# Mutations in a nanobody designed against a bacterial antitoxin

The target is a bacterial antitoxin, or possibly one domain of it.

Target sequence: MMDIAEATISKPLHRILSELTGAERFDIALHLATKDLVRLRLKEAEENLKMFAGRYGMSFDQFQRAWESGQIANRHSYEVERDFWEWEAAHTDRVKLNEMLDRLP

Starting nanobody, numbered sequentially along the chain: EVQLVESGGGLVQTGGSLRLSCTASGSILSFNSMGWYRQVPGTQYELVAGISSDDRTRYEDSVKGRFTISRDNAKNTLYLQMNSLKPEDTGMYYCAGLQYFLRLRSWGQGTQVTVSS

Co-folded model of the target and the binder:
């Protein structure tokens, strides 16, 4: 099945993708570039996980249990609730990005 | 950008119930997590309830047991069922969502809830 994006891709975009990936075929270049983007997003998620683990001195699993048991200082403050949401989001992002990476052999 | 629109607010007597709805302009599956915030006049925003992409829920202590967050993915709608309402539940209620990967937070316009004694 012909890719609609392939039919409309500009020559400058194709050239940039080919130079970045080392692949002459557009479909291979796009596959490799997509894989690199997934890896970049995964690195960003892992950096956020590391940042929050450093901030609270524990893993997310430990934080979640400590939060539920009332052991987290100021747990209902806007800032700590925001951190909980963002830390949890980094965890789920990592899972989903690893699944995407597994689908891009 | 996915837009969020709240509805279902209104005036209700103490002990009453309301169900808030938050309809997304696109798929709510694009959100890593969603939640309801409220602002009581003269105070900071507080998280009322949250739901993750795997349906884990979290509640502020004062609403636990009275409020229930849920979602309907087919309708792209987030809900907050509010039972046993108290005057201190009065405030503006906002739907919010954090999109996957981009760390973008979407925030609705709010719906007013007023609980009379």
């Amino acid at each position: 099945m012909m890719d609609i994006a392939e039919a409309t891709i500009s020559k400058p975009l194709h050239r940039i993708l080919s130079e970045l990936t080392g692949a002459e075929r557009f479909d291979i270049a796009l596959h490799l570039a997509t894989k690199d983007l997934v890896r970049l997003r995964l690195k960003e998620a892992e950096e956020n996980l590391k940042m929050f683990a450093g901030r609270y001195g524990m893993s997310f699993d430990q934080f979640q249990r400590a939060w539920e048991s009332g052991q987290i200082a100021n747990r209902h403050s806007y800032e700590v609730e925001r951190d909980f949401w963002e830390w949890e989001a980094a965890h789920t992002d990592r899972v989903k990005l690893n699944e995407m990476l597994d689908r891009l052999p | 950008e996915v837009q969020l629109v709240e509805s279902g607010g209104g005036l209700v007597q103490t002990g009453g119930s309301l169900r808030l709805s938050c309809t997304a302009s696109g798929s709510i599956l694009s959100f890593n997590s969603m939640g309801w915030y409220r602002q009581v006049p003269g105070t900071q925003y507080e998280l009322v309830a949250g739901i993750s992409s795997d349906d884990r829920t979290r509640y502020e202590d004062s609403v636990k047991g009275r409020f229930t967050i849920s979602r309907d993915n087919a309708k792209n709608t987030l809900y907050l069922q509010m039972n046993s309402l108290k005057p201190e539940d009065t405030g503006m209620y906002y739907c919010a969502g954090l999109q996957y990967f981009l760390r973008l937070r979407s925030w609705g316009q709010g719906t007013q809830v007023t609980v009379s004694s």

All structures and binding effects here are computational predictions, with no experimental measurements behind them.

## Arg103Tyr

Arg103Tyr, in the binder's CDR3, is predicted to be harmful relative to the starting design, which remains the reference. The arginine hydrogen-bonds to target Asn48 and forms a salt bridge with target Glu86. The mutant cannot be placed reliably, so its contacts are unknown, but a neutral, rigid ring plausibly fails to replace the arginine's charge and flexible reach.

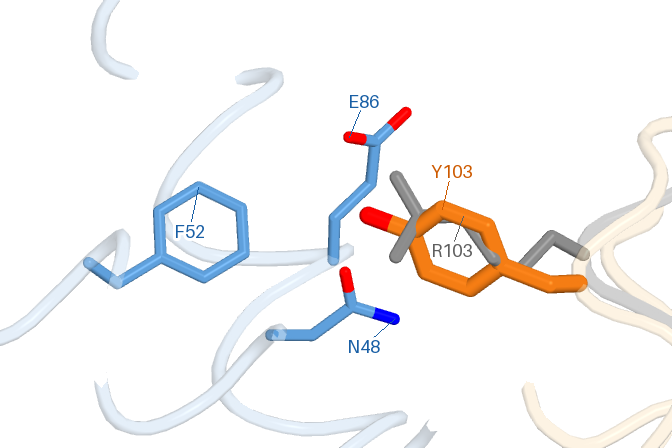
Arg103Tyr near target Asn48, Phe52 and Glu86, with the old side chain gray, the new one orange and target residues blue. Throughout, dashed lines are the polar contacts of just the one model drawn; the text follows the consensus of the predictions, so the two can differ.

## Asn32Arg/Phe101Gln

The calculation strongly disfavors Asn32Arg/Phe101Gln, in CDR1 and CDR3, and the pair is dropped. Binder Asn32 rests against target Ala89 and Thr92, hydrogen-bonding to the Ala89 backbone and to Asp93. Binder Phe101 covers target Arg41, Asp93, Lys96, Leu97 and Met100, and its backbone bonds to Asp93.

No dependable binding geometry emerges for the mutant. Arginine may be too large, or glutamine too polar for the leucine and methionine surface; the effects cannot be separated.

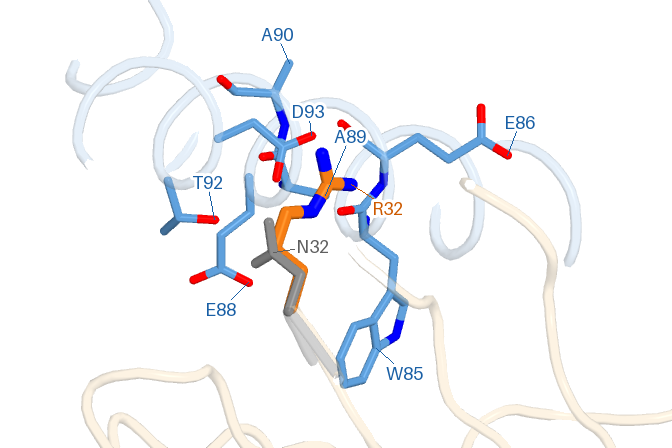
Asn32Arg, overlaid on the reference pose, with target Ala89, Thr92, Asp93 and their neighbors.

## Ser52Asn

Ser52Asn in CDR2 is predicted to be harmless but no improvement, so it is not kept. The serine only grazes target Glu88, whereas the longer asparagine donates a hydrogen bond to it. Binder Leu98 also gains contact with target Trp85. Added contacts do not guarantee a better design.

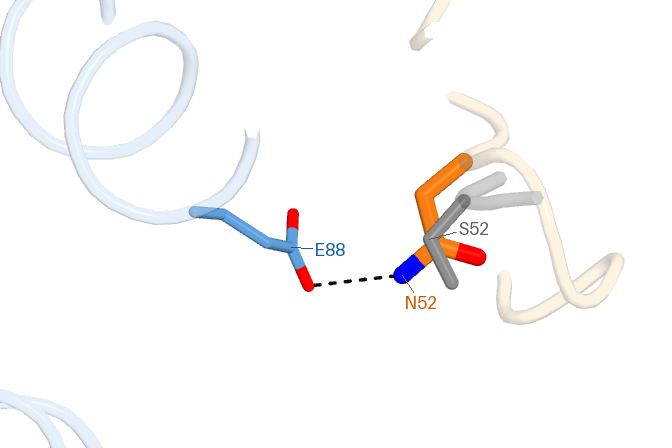
Ser52Asn beside target Glu88.

## Tyr59Ile

The calculation is essentially indifferent to Tyr59Ile in CDR2, and the reference is unchanged. The tyrosine just brushes target Trp67, and isoleucine makes no consistent contact. The ring apparently contributes little to the interface.

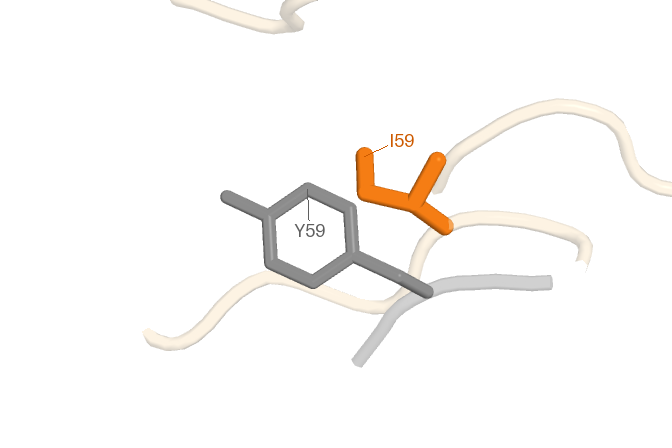
Tyr59Ile, with no target residue close enough to be drawn.

## Phe101Tyr/Arg105Tyr

Phe101Tyr/Arg105Tyr, both in CDR3, is strongly favored by the calculation and becomes the reference. Binder Tyr101 keeps the backbone bond to target Asp93 and still covers Asp93, Lys96, Leu97 and Met100, though no longer Arg41. Binder Arg105 hardly reaches target Trp85, but Tyr105 lies against Trp85 and Glu86 and hydrogen-bonds to the latter. Tyrosine suits such a mixed surface, offering both a ring and a polar hydroxyl.

Elsewhere, binder Gln44 gains a hydrogen bond to target Glu79, binder Arg56 a salt bridge to target Glu88, and binder Leu98 contact with Trp85. Binder Asn32 loses its bonds to Ala89 and Asp93. Position 105 changes more visibly than 101, but neither mutation can take sole credit.

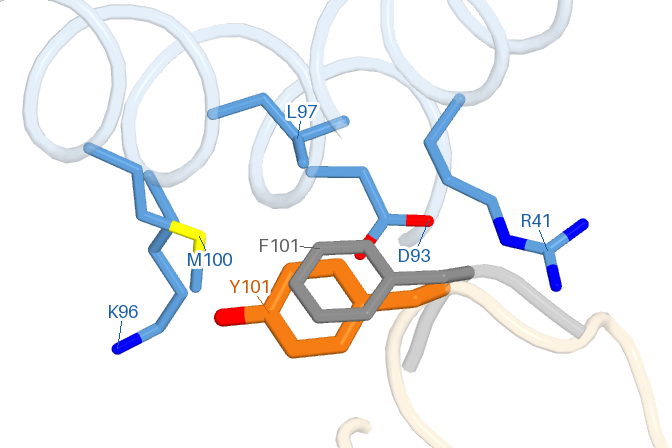
Phe101Tyr with target Arg41, Asp93, Lys96, Leu97 and Met100.

## Ser52Arg/Tyr101Lys

Ser52Arg/Tyr101Lys, in CDR2 and CDR3, is predicted to be very harmful and is discarded. It replaces the serine at the edge of target Glu88 and the ring covering target Leu97 and Met100, leaving the binder's placement uncertain. Lysine would bring positive charge near target Lys96, a possible liability, although the arginine may share the blame.

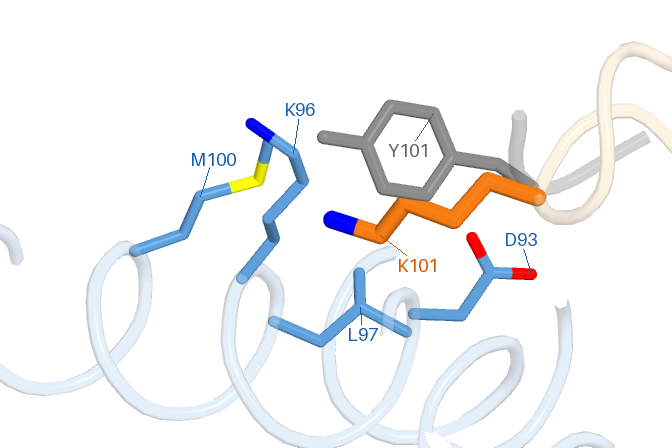
Tyr101Lys, overlaid on the reference pose, with target Asp93, Lys96, Leu97 and Met100.

## Arg58Gly

The calculation strongly disfavors Arg58Gly in CDR2, so the arginine stays. This side chain lies along target Trp67 and Phe84 and forms a salt bridge with target Glu81. Glycine can do neither job, and the mutant has no trustworthy pose, suggesting that Arg58 anchors the binder.

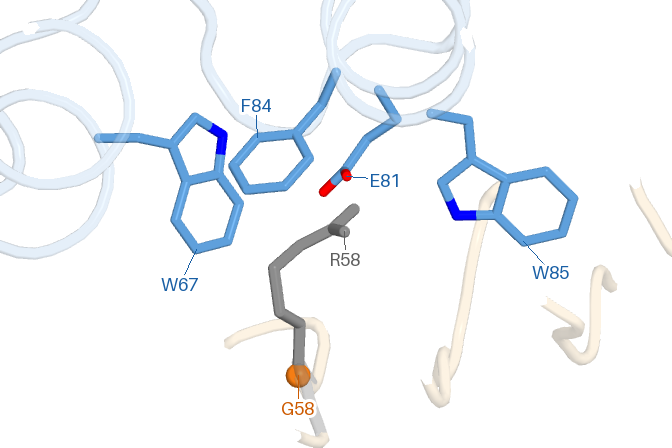
Arg58Gly, overlaid on the reference pose, with target Trp67, Glu81, Phe84 and Trp85.

## Tyr101Arg

Tyr101Arg in CDR3 is disfavored by the calculation and is not adopted. The tyrosine's contacts with target Asp93, Lys96, Leu97 and Met100 disappear, and the new arginine sits against target Arg41, bringing like charges together.

The binder also shifts. Its Tyr37 and Tyr45 leave target Tyr78, and its Gln44 releases target Glu79. New contacts from binder Ser33, Glu46 and Leu47 to target Glu88, His76 and Trp67, respectively, evidently do not compensate. Position 101 appears to prefer an uncharged ring.

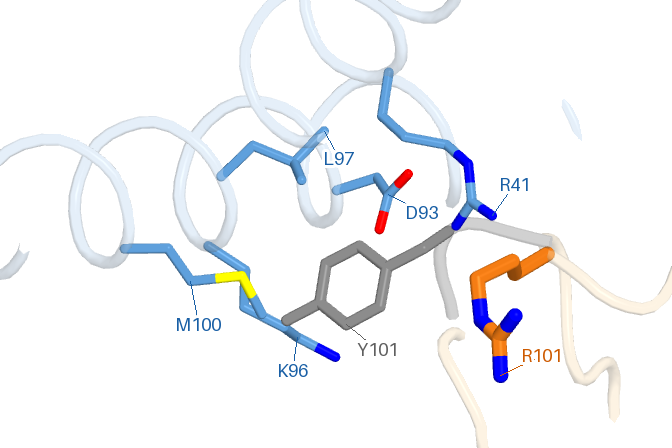
Tyr101Arg with target Arg41, Asp93, Lys96, Leu97 and Met100.

## Ser33Val/Tyr59Leu

Ser33Val/Tyr59Leu, in CDR1 and CDR2, is predicted to do substantial harm, and the reference stands. Binder Ser33 contacts target Trp85, while binder Tyr59 now only skims target His76. The mutant's pose is unresolved. Since isoleucine was tolerated at 59 earlier, suspicion falls on the branched, nonpolar valine, but this remains an inference.

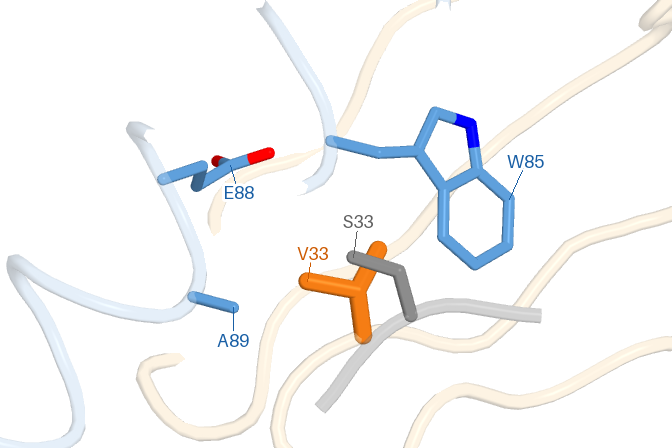
Ser33Val with target Trp85, Glu88 and Ala89.

## Ser52Asn with Tyr101 and Tyr105 present

In this background, Ser52Asn in CDR2 is predicted to be helpful, giving a new reference. Where serine scarcely meets target Glu88, asparagine both presses against it and hydrogen-bonds to it. Binder Arg56 loses its salt bridge to the same glutamate.

This mutation made no appreciable difference in the starting design. The closer fit may explain the gain here, and the comparison shows that a mutation's predicted value depends on its background.

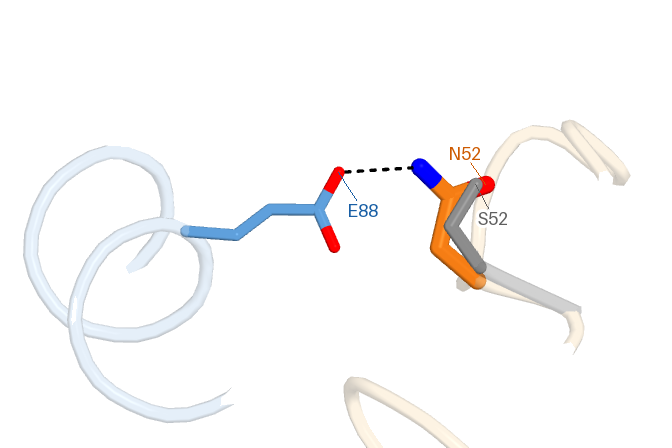
Ser52Asn beside target Glu88.

## Arg58His

A large penalty is predicted for Arg58His in CDR2, which is rejected. Histidine retains contact with target Phe84 but loses Trp67 and the salt bridge to Glu81. Shorter and mostly neutral, it probably cannot span the site.

Binder Arg56 and Arg103 gain salt bridges to target Glu88 and Asp93, respectively, and binder Tyr101 reaches target Arg41. These gains do not rescue the mutant.

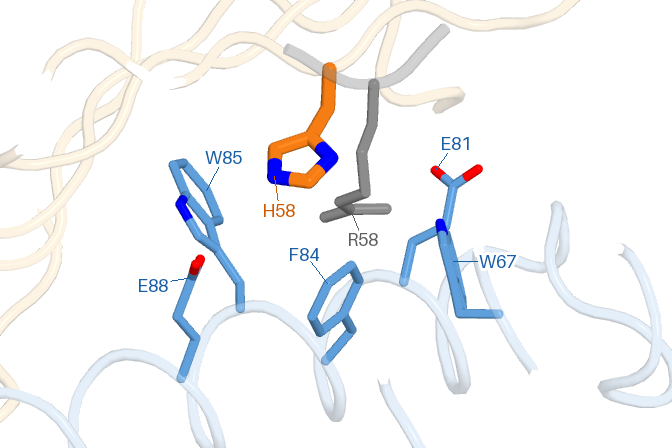
Arg58His with target Trp67, Glu81, Phe84, Trp85 and Glu88.

## Gly97Ala/Tyr101Phe

The calculation disfavors the CDR3 pair Gly97Ala/Tyr101Phe, and neither mutation is retained. Alanine, like glycine, makes only marginal contact with target Trp85. Phenylalanine preserves the tyrosine's contacts and adds target Arg41. However, binder Asn32 loses a hydrogen bond to target Thr92, and binder Leu47 leaves Trp85.

The local contacts do not explain the decline. Either the added methyl or the missing hydroxyl could be responsible.

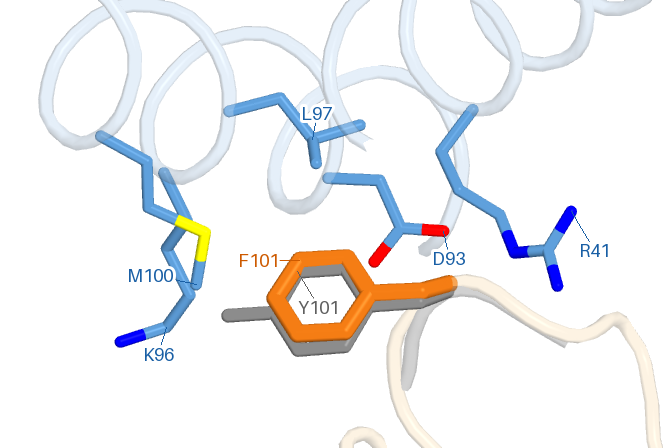
Tyr101Phe with target Arg41, Asp93, Lys96, Leu97 and Met100.

## Ser30Ile/Ser33Asn

Ser30Ile/Ser33Asn in CDR1 is favored by the calculation and takes over as the reference. Neither serine nor isoleucine at 30 makes lasting contact with the target. Binder Asn33 preserves the serine's contact with target Trp85 and adds a hydrogen bond to target Glu88, while binder Asn32 settles against target Thr92.

An amide suits the acidic Glu88 and offers a plausible explanation, although an indirect contribution from Ile30 cannot be excluded.

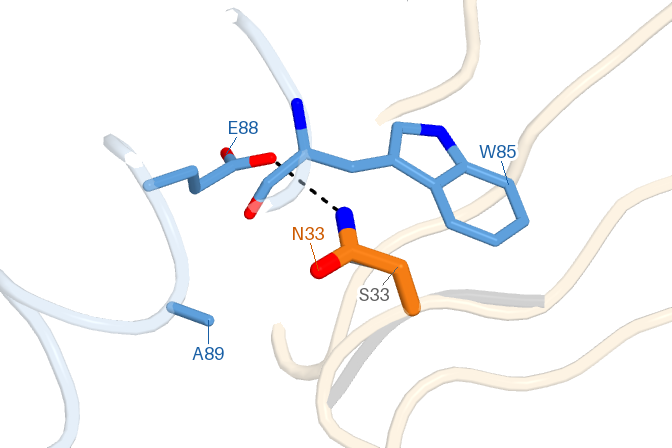
Ser33Asn with target Trp85, Glu88 and Ala89.

## Asn52Arg/Arg58Glu

Asn52Arg/Arg58Glu in CDR2 is predicted to be severely harmful and is set aside. Binder Arg52 exchanges the asparagine's hydrogen bond to target Glu88 for a salt bridge and also reaches target Phe84. Binder Glu58, however, loses the arginine's contacts with target Phe84 and Glu81 and only grazes Trp67.

Binder Asn32, Glu60 and Asp61 lose interactions with target Thr92, His76 and Arg75, respectively, while binder Leu98 and Arg103 gain target Ala89 and Asp93. Given the glycine and histidine results, removing Arg58 is the likelier cause, particularly with an acid replacing Glu81's partner.

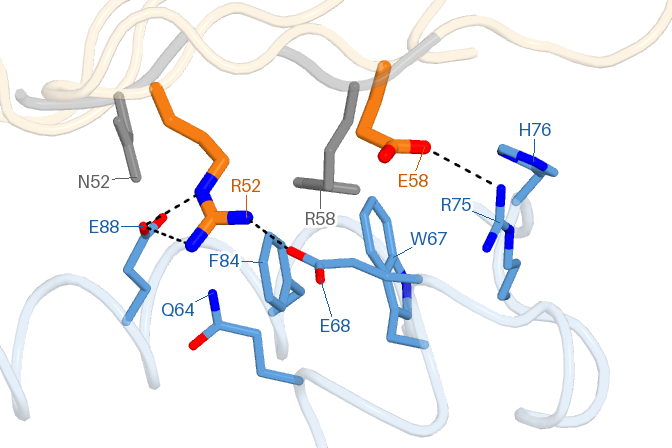
Asn52Arg and Arg58Glu with target residues including Trp67, Arg75, His76, Phe84 and Glu88.

## Leu29Ser/Tyr100Ser

Leu29Ser/Tyr100Ser, in CDR1 and CDR3, is disfavored by the calculation, leaving the reference intact. Binder position 29 has no stable target contact before or after. At 100, a ring lying across target Thr92 and Lys96 gives way to a small serine that hydrogen-bonds to target Asp93. Lost surface contact may matter, though this pair alone cannot establish that.

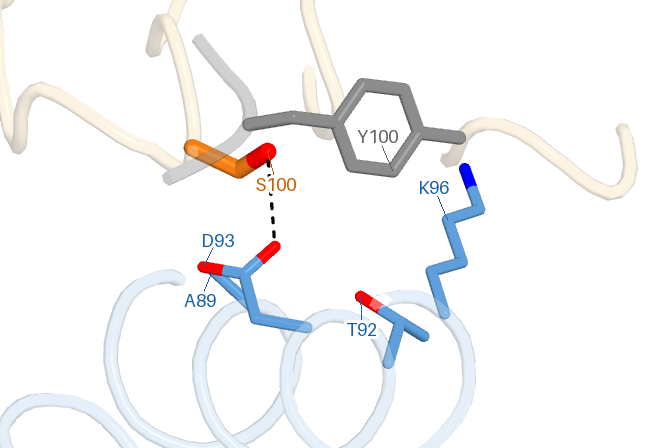
Tyr100Ser with target Ala89, Thr92, Asp93 and Lys96.

## Tyr100Ser

On its own, Tyr100Ser in CDR3 is predicted to be harmful, so the tyrosine stays. Serine again trades contact with target Thr92 and Lys96 for a bond to Asp93. Binder Asn32 moves from Thr92 to Asp93, and the backbone bond of binder Tyr101 switches from Asp93 to target Arg41.

Thus Leu29Ser is not needed for a penalty. The ring at 100 probably supplies packing that a small polar group cannot replace.

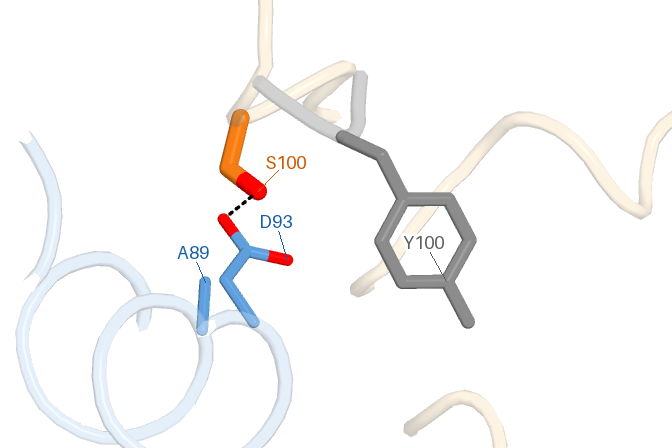
Tyr100Ser with target Ala89 and Asp93, the reference binder overlaid on the mutant's pose.

## Met34Tyr

The calculation disfavors Met34Tyr in CDR1, and methionine is retained. Both residues make only glancing contact with target Trp85, so the contacts offer no explanation. This position usually faces a nanobody's core, where a bulky ring might disturb the loop.

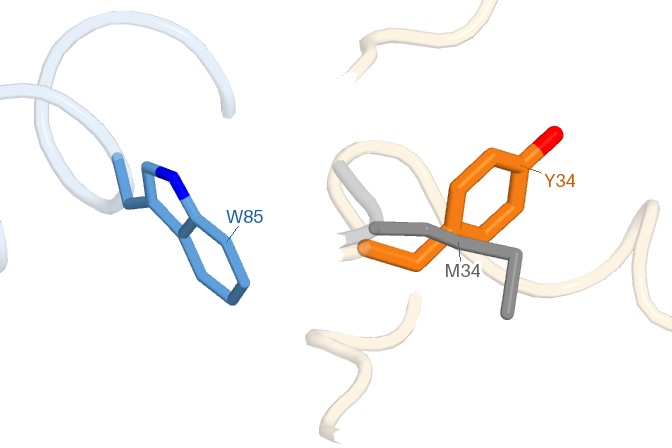
Met34Tyr near target Trp85.

## Gly35Arg

Gly35Arg in CDR1 is predicted to be harmful and is not carried forward. Arginine lies against target Trp85, which glycine hardly reaches. Binder Arg58 gains contact with Trp85 and a salt bridge to target Glu88, and binder Leu102 meets target Arg41.

Meanwhile, binder Asn32 loses its hold on target Thr92, and binder Asn33 its bond to Glu88. The long side chain may be crowding its neighbors out of position.

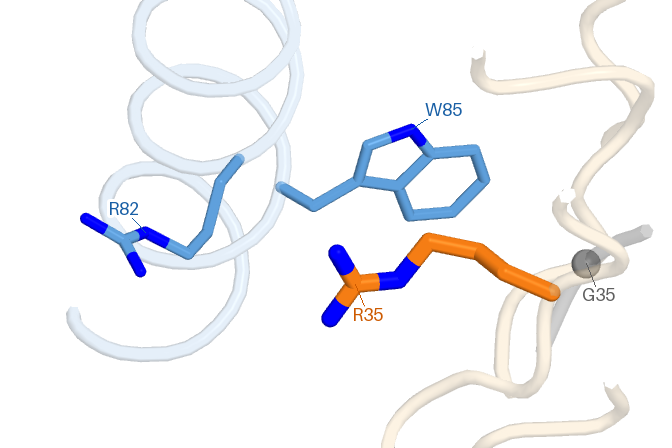
Gly35Arg with target Arg82 and Trp85.

## The resulting design and what the target asks of a binder

The best design carries Ser30Ile/Ser33Asn/Ser52Asn/Phe101Tyr/Arg105Tyr. The calculation strongly favors it over the starting nanobody and models its interface with confidence.

Final sequence: EVQLVESGGGLVQTGGSLRLSCTASGSILIFNNMGWYRQVPGTQYELVAGINSDDRTRYEDSVKGRFTISRDNAKNTLYLQMNSLKPEDTGMYYCAGLQYYLRLYSWGQGTQVTVSS

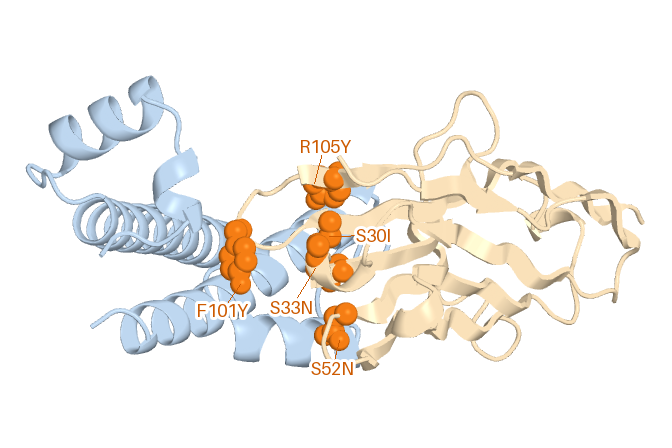
The final complex, with the target pale blue, the binder pale orange and side chains that differ from the start shown as orange spheres.

The predictions favor a binder that covers the target's exposed helical surfaces with rings and meets its acidic residues with well-placed donors. Binder Arg58 has the clearest support: its length and charge suit target Trp67, Phe84 and Glu81, and every mutant replacing it is strongly disfavored.

In CDR3, the predictions favor tyrosine at 100 against target Thr92 and Lys96, an uncharged aromatic at 101 over Leu97 and Met100, and arginine at 103 near Asn48. Tyr105 fits target Trp85 and Glu86, although its benefit is seen only together with Tyr101.

Around target Glu88, the preferred design places neutral amides at binder positions 33 and 52, with Asn32 nearby on Ala89 and Thr92. The framework also contributes, although it was never mutated: binder Tyr37, Tyr45 and Leu47 cover target Tyr78, Glu81 and Trp85, while binder Gln44 and Asp61 pair with target Glu79 and Arg75, respectively.

The predictions argue against positive charge at binder position 101, shrinking Tyr100 to serine, and adding bulk at 34 or 35. They favor new contacts that leave the anchoring side chains in place.